User: My target is an Lrp/AsnC ligand binding domain-containing protein from Paracoccaceae: MTNLVFVQLRCRPGTTYKVAEQILLKEVHSELYSTSGDYDLIMKLYVPEGEDTGKFINGILADVTELERSLTTMTFKAF

My starting minibinder is: SREALVSRAESIVDSFIKSQEFKPGEPVDIKLKIEYFVDPETGSPAVVANLSVKRIATGVTNELRIFLN

Structure prediction before any mutation:
């Protein structure tokens, strides 16, 4: 299992940039893109070694307003 | 083994649920689907787990997708 995770976010309609700004202010050294489809943003994160993935992500997202849905995808092998 | 992969997936799922820090009595809808798969080309076992946790009061949903082999 790698320490790389992807988090996709669905934001309340019209709020994508507001959500993105909140995430950028956290300075989590991740890539962040707006996307088409069922989600509005995708975030690439590296979870610090020894840290619980769910706790790390909740620490980022718990105070972010305007989120409707998140999807965390864990990675296990890089090719 | 199948049991080891499923147990590991369940452990990750339990940790993710705990990390949400639900309040006592908070209404939550939790859906979990764990599927065992053997790659037909390699014969390698894998487990896919999909977890959805919905806070009923706000409708906010947090999901987790795991692939283990």
């Amino acid at each position: 299992m790698t320490n790389l995770v992807f988090v996709q976010l669905r934001c309340r309609p019209g709020t994508t940039y507001k959500v993105a700004e909140q995430i950028l202010l956290k300075e989590v050294h991740s890539e962040l893109y707006s996307t088409s489809g069922d989600y509005d943003l995708i975030m690439k994160l590296y979870v610090p070694e020894g840290e619980d993935t769910g706790k790390f992500i909740n620490g980022i997202l718990a105070d972010v307003t305007e989120l409707e849905r998140s999807l965390t995808t864990m990675t296990f092998k890089a090719f | 083994s199948r049991e080891a992969l499923v147990s590991r997936a369940e452990s990750i799922v339990d940790s993710f649920i705990k990390s949400q820090e639900f309040k006592p009595g908070e209404p939550v809808d939790i859906k979990l689907k764990i599927e065992y798969f053997v790659d037909p080309e390699t014969g390698s076992p894998a487990v896919v787990a999909n977890l959805s946790v919905k806070r009923i009061a706000t409708g906010v949903t947090n999901e987790l997708r795991i692939f283990l082999n």

Where does it sit?

Reply: Binder strand 3 pairs with a target strand, with residues 61, 63 and 65 making backbone hydrogen bonds to target Glu68, Ser70, Thr72 and Met74. Binder helix 1 lies against the target helix carrying Gly54, Lys55 and Asn58. All structures and binding changes here are computed, and none is confirmed by measurement.

User: I'm deciding whether to order the binder mutant Ser15Met + Asn62His + Glu63Tyr. Does it bind better or worse than the start?

Reply: Far worse, by prediction. Binder Glu63 forms a salt bridge with target Arg69 and a hydrogen bond with target Tyr39, and tyrosine loses both while keeping the strand pairing. On helix 1, Met15 trades a hydrogen bond to target Asp52 for packing against target Met74. Binder His62 still bonds to target Ser70. The lost polar contacts are plausible causes.

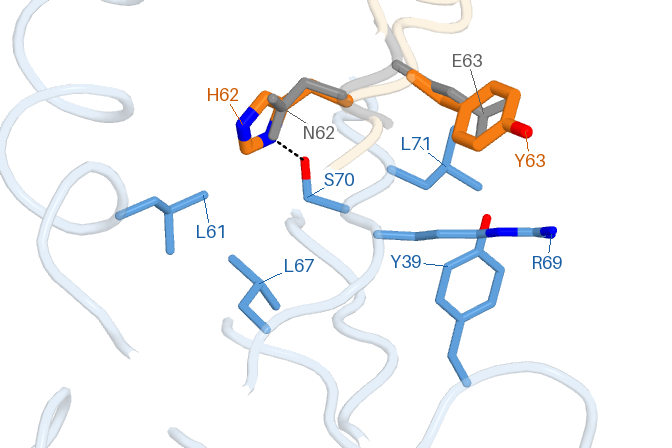
Glu63Tyr and Asn62His near target Tyr39, Arg69 and Ser70, with old side chains gray, new ones orange and target residues blue. Each close-up shows one of several predicted models, with close polar atoms joined by dashes; the discussion ignores those that don't recur across predictions.

User: What happens to binding with Glu21Pro + Glu63Pro + Leu68Phe?

Reply: It is predicted to deteriorate sharply, and no reliable complex emerges. Proline lacks the backbone NH that binder position 63 uses for strand pairing, a likely problem. The other mutations, in a loop near target Asn58 and on strand 3 against target Phe76, may contribute.

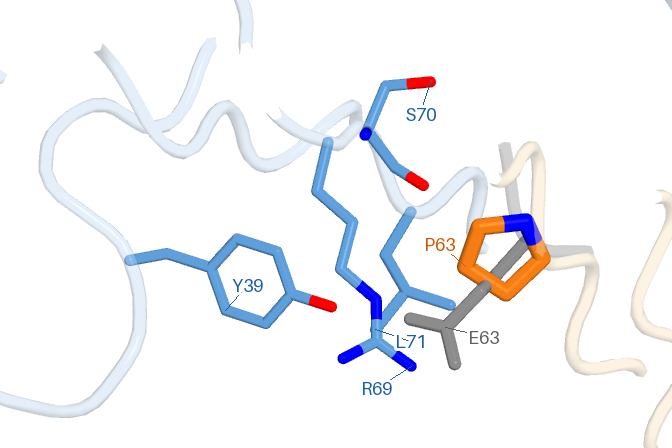
Glu63Pro beside target Tyr39, Arg69, Ser70 and Leu71.

User: Would dropping Arg8Gln + Ile12Leu + Phe67Trp from the panel mean missing a better binder?

Reply: No, predicted binding is about the same, so the start remains the best design so far. On helix 1, Leu12 keeps the hydrophobic contact with target Met74 and adds target Met1, which binder position 8 stops grazing. On strand 3, Trp67 only brushes target Phe76, as phenylalanine does.

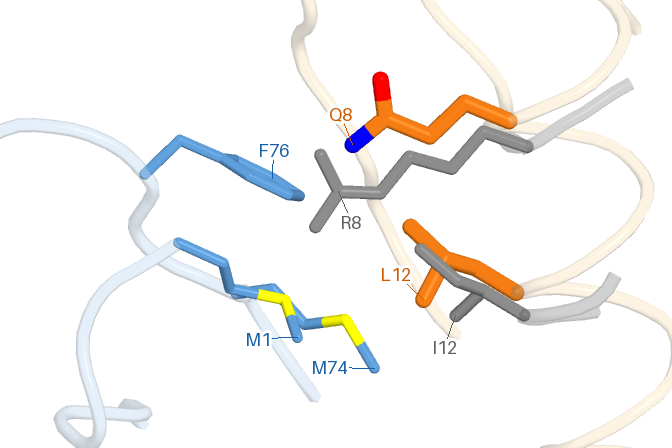
Ile12Leu and Arg8Gln with target Met1, Met74 and Phe76.

User: Does Val60Tyr + Glu63Thr + Phe67Trp bind better or worse?

Reply: Much worse in the prediction, which finds no convincing placement. Binder positions 60 and 67 start with only marginal contacts, whereas threonine at 63 lacks the charge and reach that suit target Arg69. That could matter, but the mutations cannot be separated.

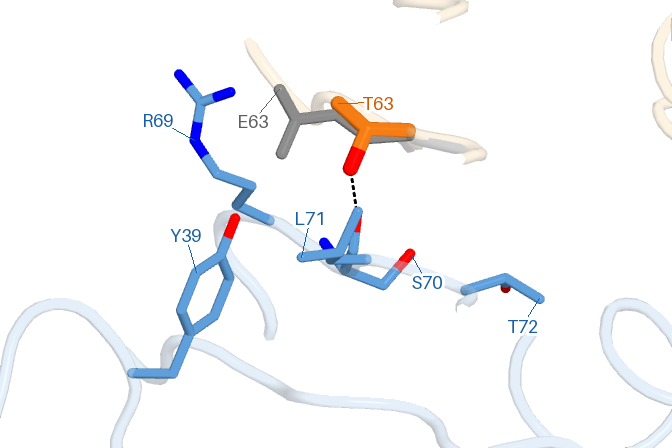
Glu63Thr near target Tyr39, Arg69 and Leu71.

User: What does Ile12Glu + Ser19Asp + Glu21Lys do to binding?

Reply: Computed binding falls steeply. Ser19, on binder helix 1, fits against target Gly54 and Lys55 and hydrogen-bonds to the Gly54 backbone. Aspartate bonds to the Lys55 backbone instead but brings negative charge close to target Asp52, which loses its bond to binder Ser15. Repulsion is a reasonable suspect. Binder Glu12 also puts charge against target Met74, while Lys21 stays peripheral.

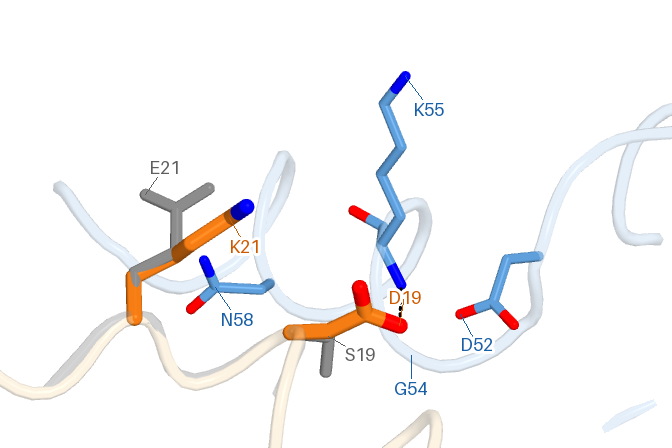
Ser19Asp and Glu21Lys with target Asp52, Gly54, Lys55 and Asn58.

User: If I skip Phe16His + Ser19Asp + Phe67Trp, do I miss a better binder?

Reply: No, binding is expected to decline greatly. Binder Asp19 again approaches target Asp52, and the hydrogen bonds from binder positions 15 and 19 disappear. On the same helix, His16 only skims target Gly54, where phenylalanine packs, while binder Trp67 stays marginal. Both repulsion and looser packing may count.

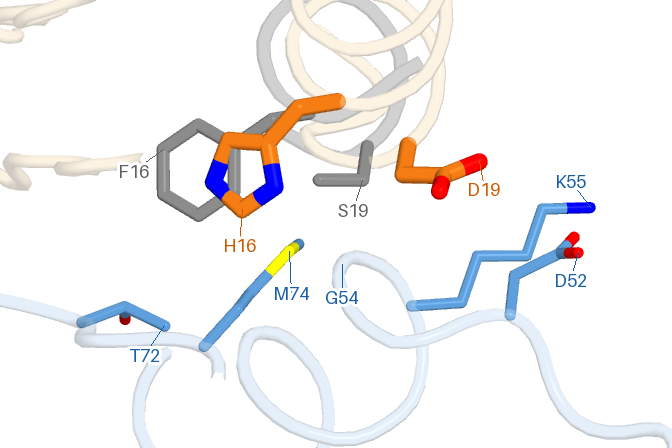
Ser19Asp and Phe16His near target Asp52, Gly54, Lys55 and Met74.

User: Is Ser19Leu + Leu64Gln + Phe67Trp better or worse than the best design so far?

Reply: It is predicted to be far worse, with no dependable bound structure. Leucine may be too bulky for serine's place against target Gly54, and glutamine makes binder position 64 polar where leucine covers target Thr72 and Met74.

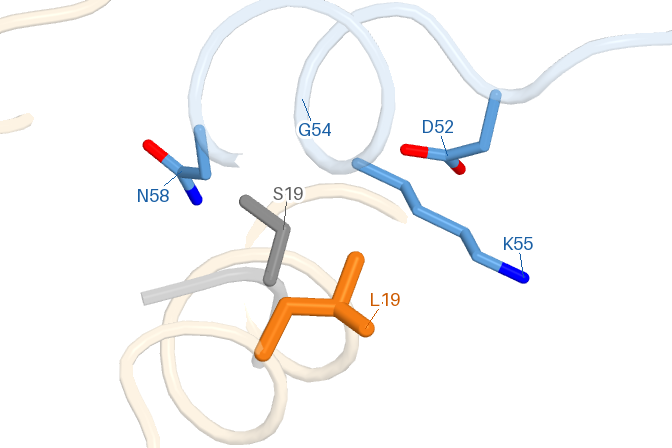
Ser19Leu beside target Asp52, Gly54, Lys55 and Asn58.

User: How does binding respond to Ser19Asp + Asn62Ala + Leu64Asn?

Reply: Modelled binding drops heavily, and the new contacts are too uncertain to read. Besides placing aspartate near target Asp52, this mutant removes the side chain that bonds to target Ser70 and the leucine lying against target Met74. Any of these could hurt.

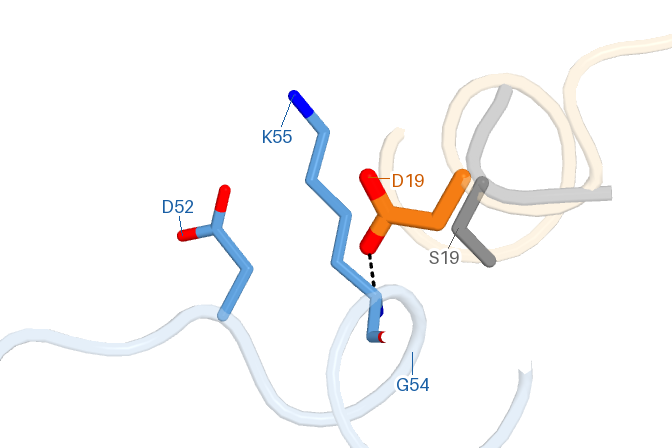
Ser19Asp with target Asp52, Gly54 and Lys55.

User: I'm tempted to drop Val60Asn + Thr61Asp + Arg65Leu. Would I lose a better binder?

Reply: No, predicted binding declines. The strand pairing survives, binder Asn60 stays marginal and Leu65 gains contact with target Thr73. However, binder Asp61 loses threonine's packing against target Arg69 without forming a salt bridge, and binder Glu63 loses its bond to target Tyr39. Those losses may outweigh the gain.

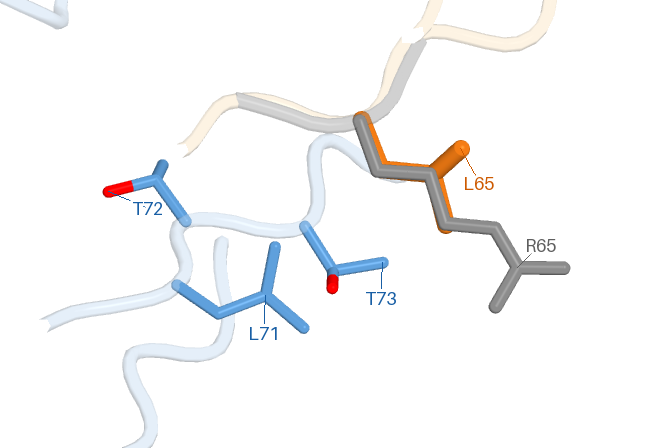
Arg65Leu near target Leu71, Thr72 and Thr73.

User: Would Ala46Ser + Val60Asp + Thr61Ile bind better or worse?

Reply: Worse, according to the prediction, and the contacts don't explain why. Binder Asp60 gains a salt bridge with target Arg12, and binder Ile61 retains the strand pairing and the packing against target Arg69. Position 46, on binder strand 2, has no consistent target contact either way.

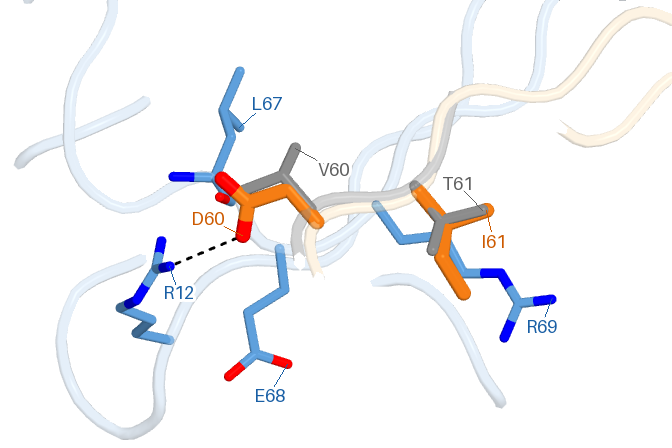
Thr61Ile and Val60Asp with target Arg12, Leu67, Glu68 and Arg69.

User: What happens when the binder carries Phe16Val + Thr61Ser + Leu68Ala?

Reply: Binding is expected to weaken severely, and the binder cannot be placed reliably. All three side chains shrink, which probably strips packing from target Gly54, Arg69 and Phe76, respectively.

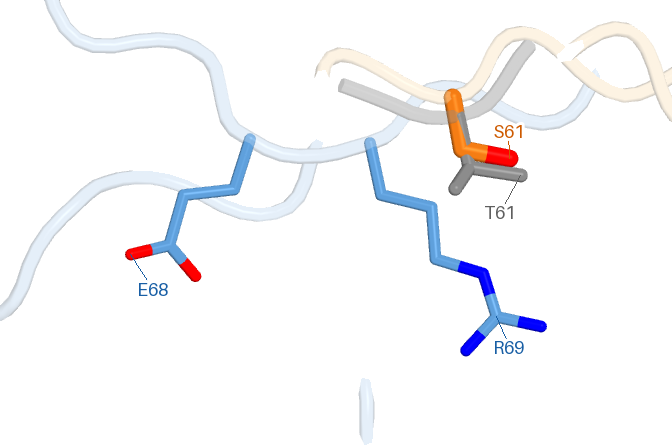
Thr61Ser beside target Glu68 and Arg69.

User: Would leaving out Gln20Leu + Thr61Tyr + Glu63Ser mean missing a better binder?

Reply: Yes, it is predicted to bind better and becomes the best design so far. On helix 1, Leu20 rests against target Asn58, which glutamine hardly reaches. Binder Phe16 now packs there too, and Ser19 bonds to target Asn58 through its side chain instead of its backbone. Binder Tyr61 keeps the contact with target Arg69. Binder Ser63 preserves the strand pairing but gives up the links to target Tyr39 and Arg69, so closer helix packing may be compensating.

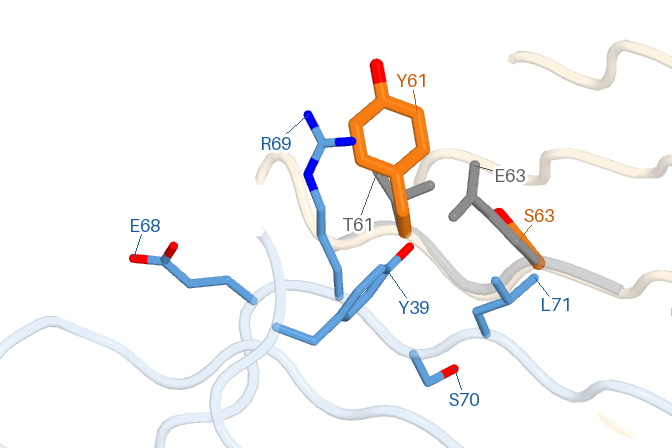
Glu63Ser and Thr61Tyr near target Tyr39, Glu68, Arg69 and Leu71.

User: With those three carried forward, what does Phe16Leu + Tyr61Ser + Phe67Leu do?

Reply: Predicted binding deteriorates greatly, leaving no trustworthy complex. Three binder aromatic rings go at once: Phe16 from target Gly54, Asn58 and Thr72, Tyr61 from target Arg69, and Phe67 from target Phe76. The smaller replacements presumably cover these surfaces poorly.

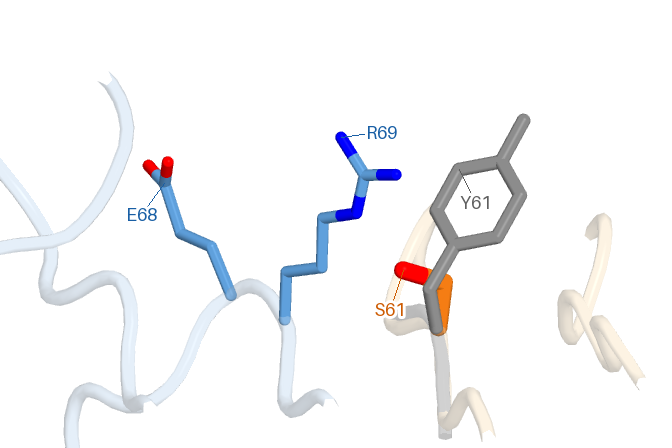
Tyr61Ser with target Glu68 and Arg69.

User: Does Gly59Ala + Arg65Lys + Asn69Phe bind better or worse than the best design so far?

Reply: Far worse, as modelled. Binder Arg65 lies across target Leu71 and Thr73, whereas lysine keeps only the backbone bonds. Binder position 59 still just grazes target Glu68, and loop position 69 makes no steady contact, so the lost packing is the most visible candidate.

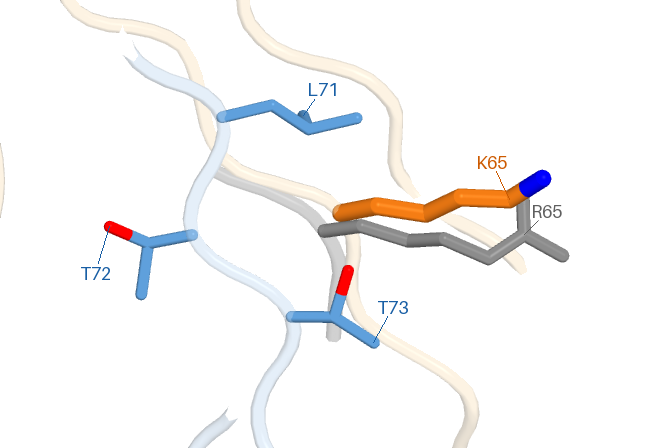
Arg65Lys beside target Leu71, Thr72 and Thr73.

User: If I drop Val60Ile + Tyr61Ile + Ser63Glu, do I miss a better binder?

Reply: Yes, computed binding improves, making this the best design so far. Restoring binder Glu63 recovers the salt bridge to target Arg69 and the hydrogen bond to target Tyr39, now with binder Leu20 in place. Binder Ile61 packs against target Arg69 as tyrosine does, and Ile60 stays at the fringe. Glutamate is the likeliest contributor, though it is not tested alone.

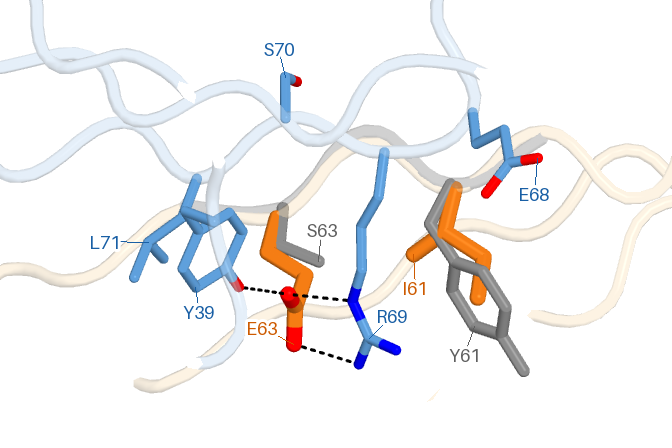
Ser63Glu and Tyr61Ile near target Tyr39, Glu68, Arg69 and Leu71.

User: Built on that design, is Asn62Gln + Arg65Lys + Leu68Arg better or worse?

Reply: The prediction is much worse. The longer binder Gln62 loses the hydrogen bond to target Ser70, and Lys65 loses contact with target Thr73. Binder position 68 still meets target Met1, but binder Phe16 and Leu20 both stop packing against target Asn58, suggesting that strand mutations can unsettle the helix.

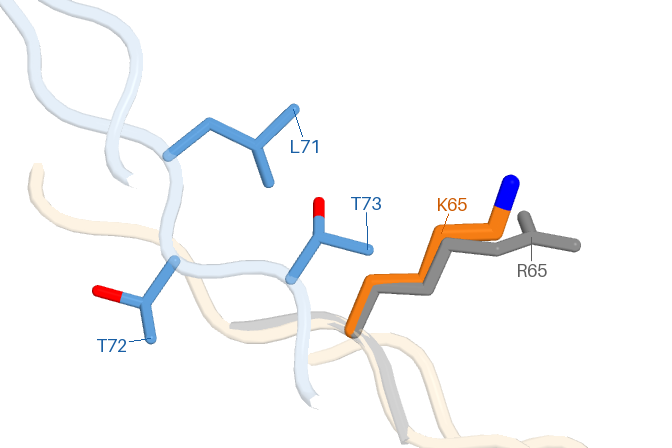
Arg65Lys with target Leu71, Thr72 and Thr73.

User: What becomes of binding with Phe16Gln + Ile61Arg + Leu64Met?

Reply: It is expected to fall sharply. Binder Arg61 keeps the pairing and packing but sets a positive charge beside target Arg69. Binder Gln16 loses the ring's packing against target Gly54 and Asn58, while Met64 preserves leucine's contacts. Repulsion and the missing ring are the likely costs.

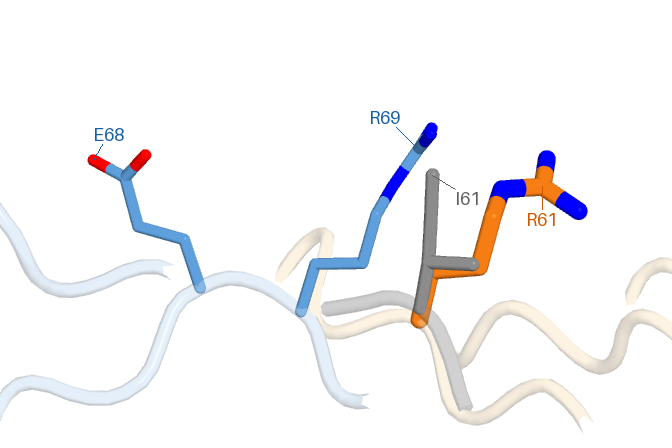
Ile61Arg beside target Glu68 and Arg69.

User: Would omitting Ile61Leu + Glu63Gln + Leu64Glu cost me a better binder?

Reply: No, predicted binding is far weaker, with no credible bound arrangement. Leucine at binder position 61 is a conservative swap, but Gln63 cannot form the salt bridge with target Arg69, and Glu64 would press a charge against hydrophobic target Met74. Either could be damaging.

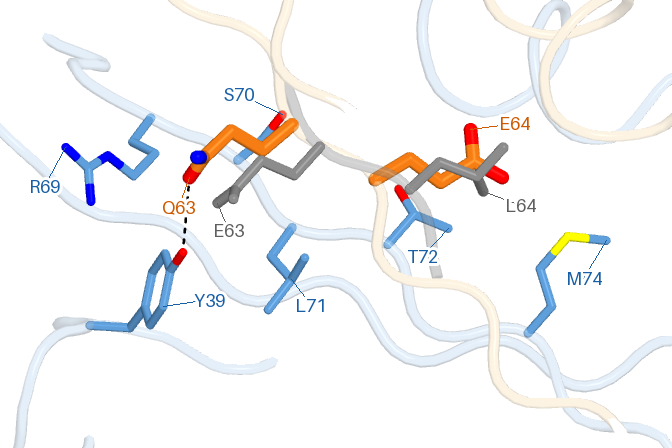
Glu63Gln and Leu64Glu near target Tyr39, Arg69, Thr72 and Met74.

User: Which design is best overall?

Reply: The one carrying Gln20Leu + Val60Ile + Thr61Ile, with binder position 63 back to glutamate. It is predicted to bind better than the start, with a confidently modelled interface. Its sequence is: SREALVSRAESIVDSFIKSLEFKPGEPVDIKLKIEYFVDPETGSPAVVANLSVKRIATGIINELRIFLN

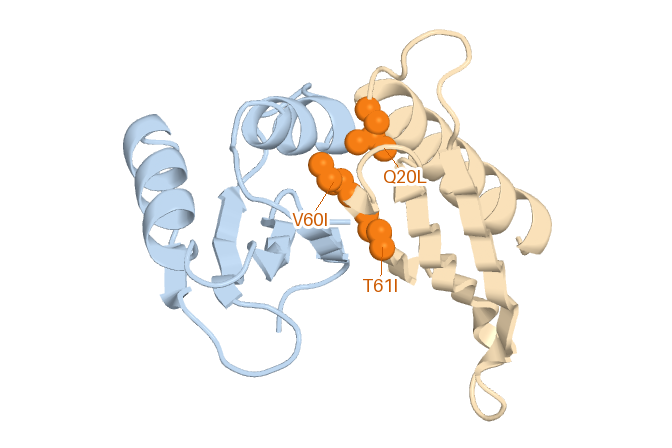
The whole final complex, with the target pale blue, the binder pale orange and side chains that differ from the start as orange spheres.

User: What does this target want from a binder?

Reply: The predictions favor a paired strand with a closely packed helix beside it, although individual preferences are inferred from grouped mutations. On the binder strand, they favor an uncharged side chain such as isoleucine at 61 against target Arg69, and glutamate at 63 to reach target Arg69 and Tyr39. Binder Asn62 suits target Ser70, hydrophobic Leu64 covers target Thr72 and Met74, and the long Arg65 lies along target Thr73. Binder Phe67 and Leu68 add hydrophobic contacts with target Phe76 and Met1.

On the binder helix, they favor isoleucine or leucine at 12 against target Met74, with aromatic Phe16, small hydrogen-bonding Ser19 and nonpolar Leu20 gathered around target Gly54 and Asn58. They disfavor negative charge near target Asp52, positive charge near target Arg69, proline in the paired strand, polar residues at binder position 64, lysine at 65 and losing the phenylalanine at 16.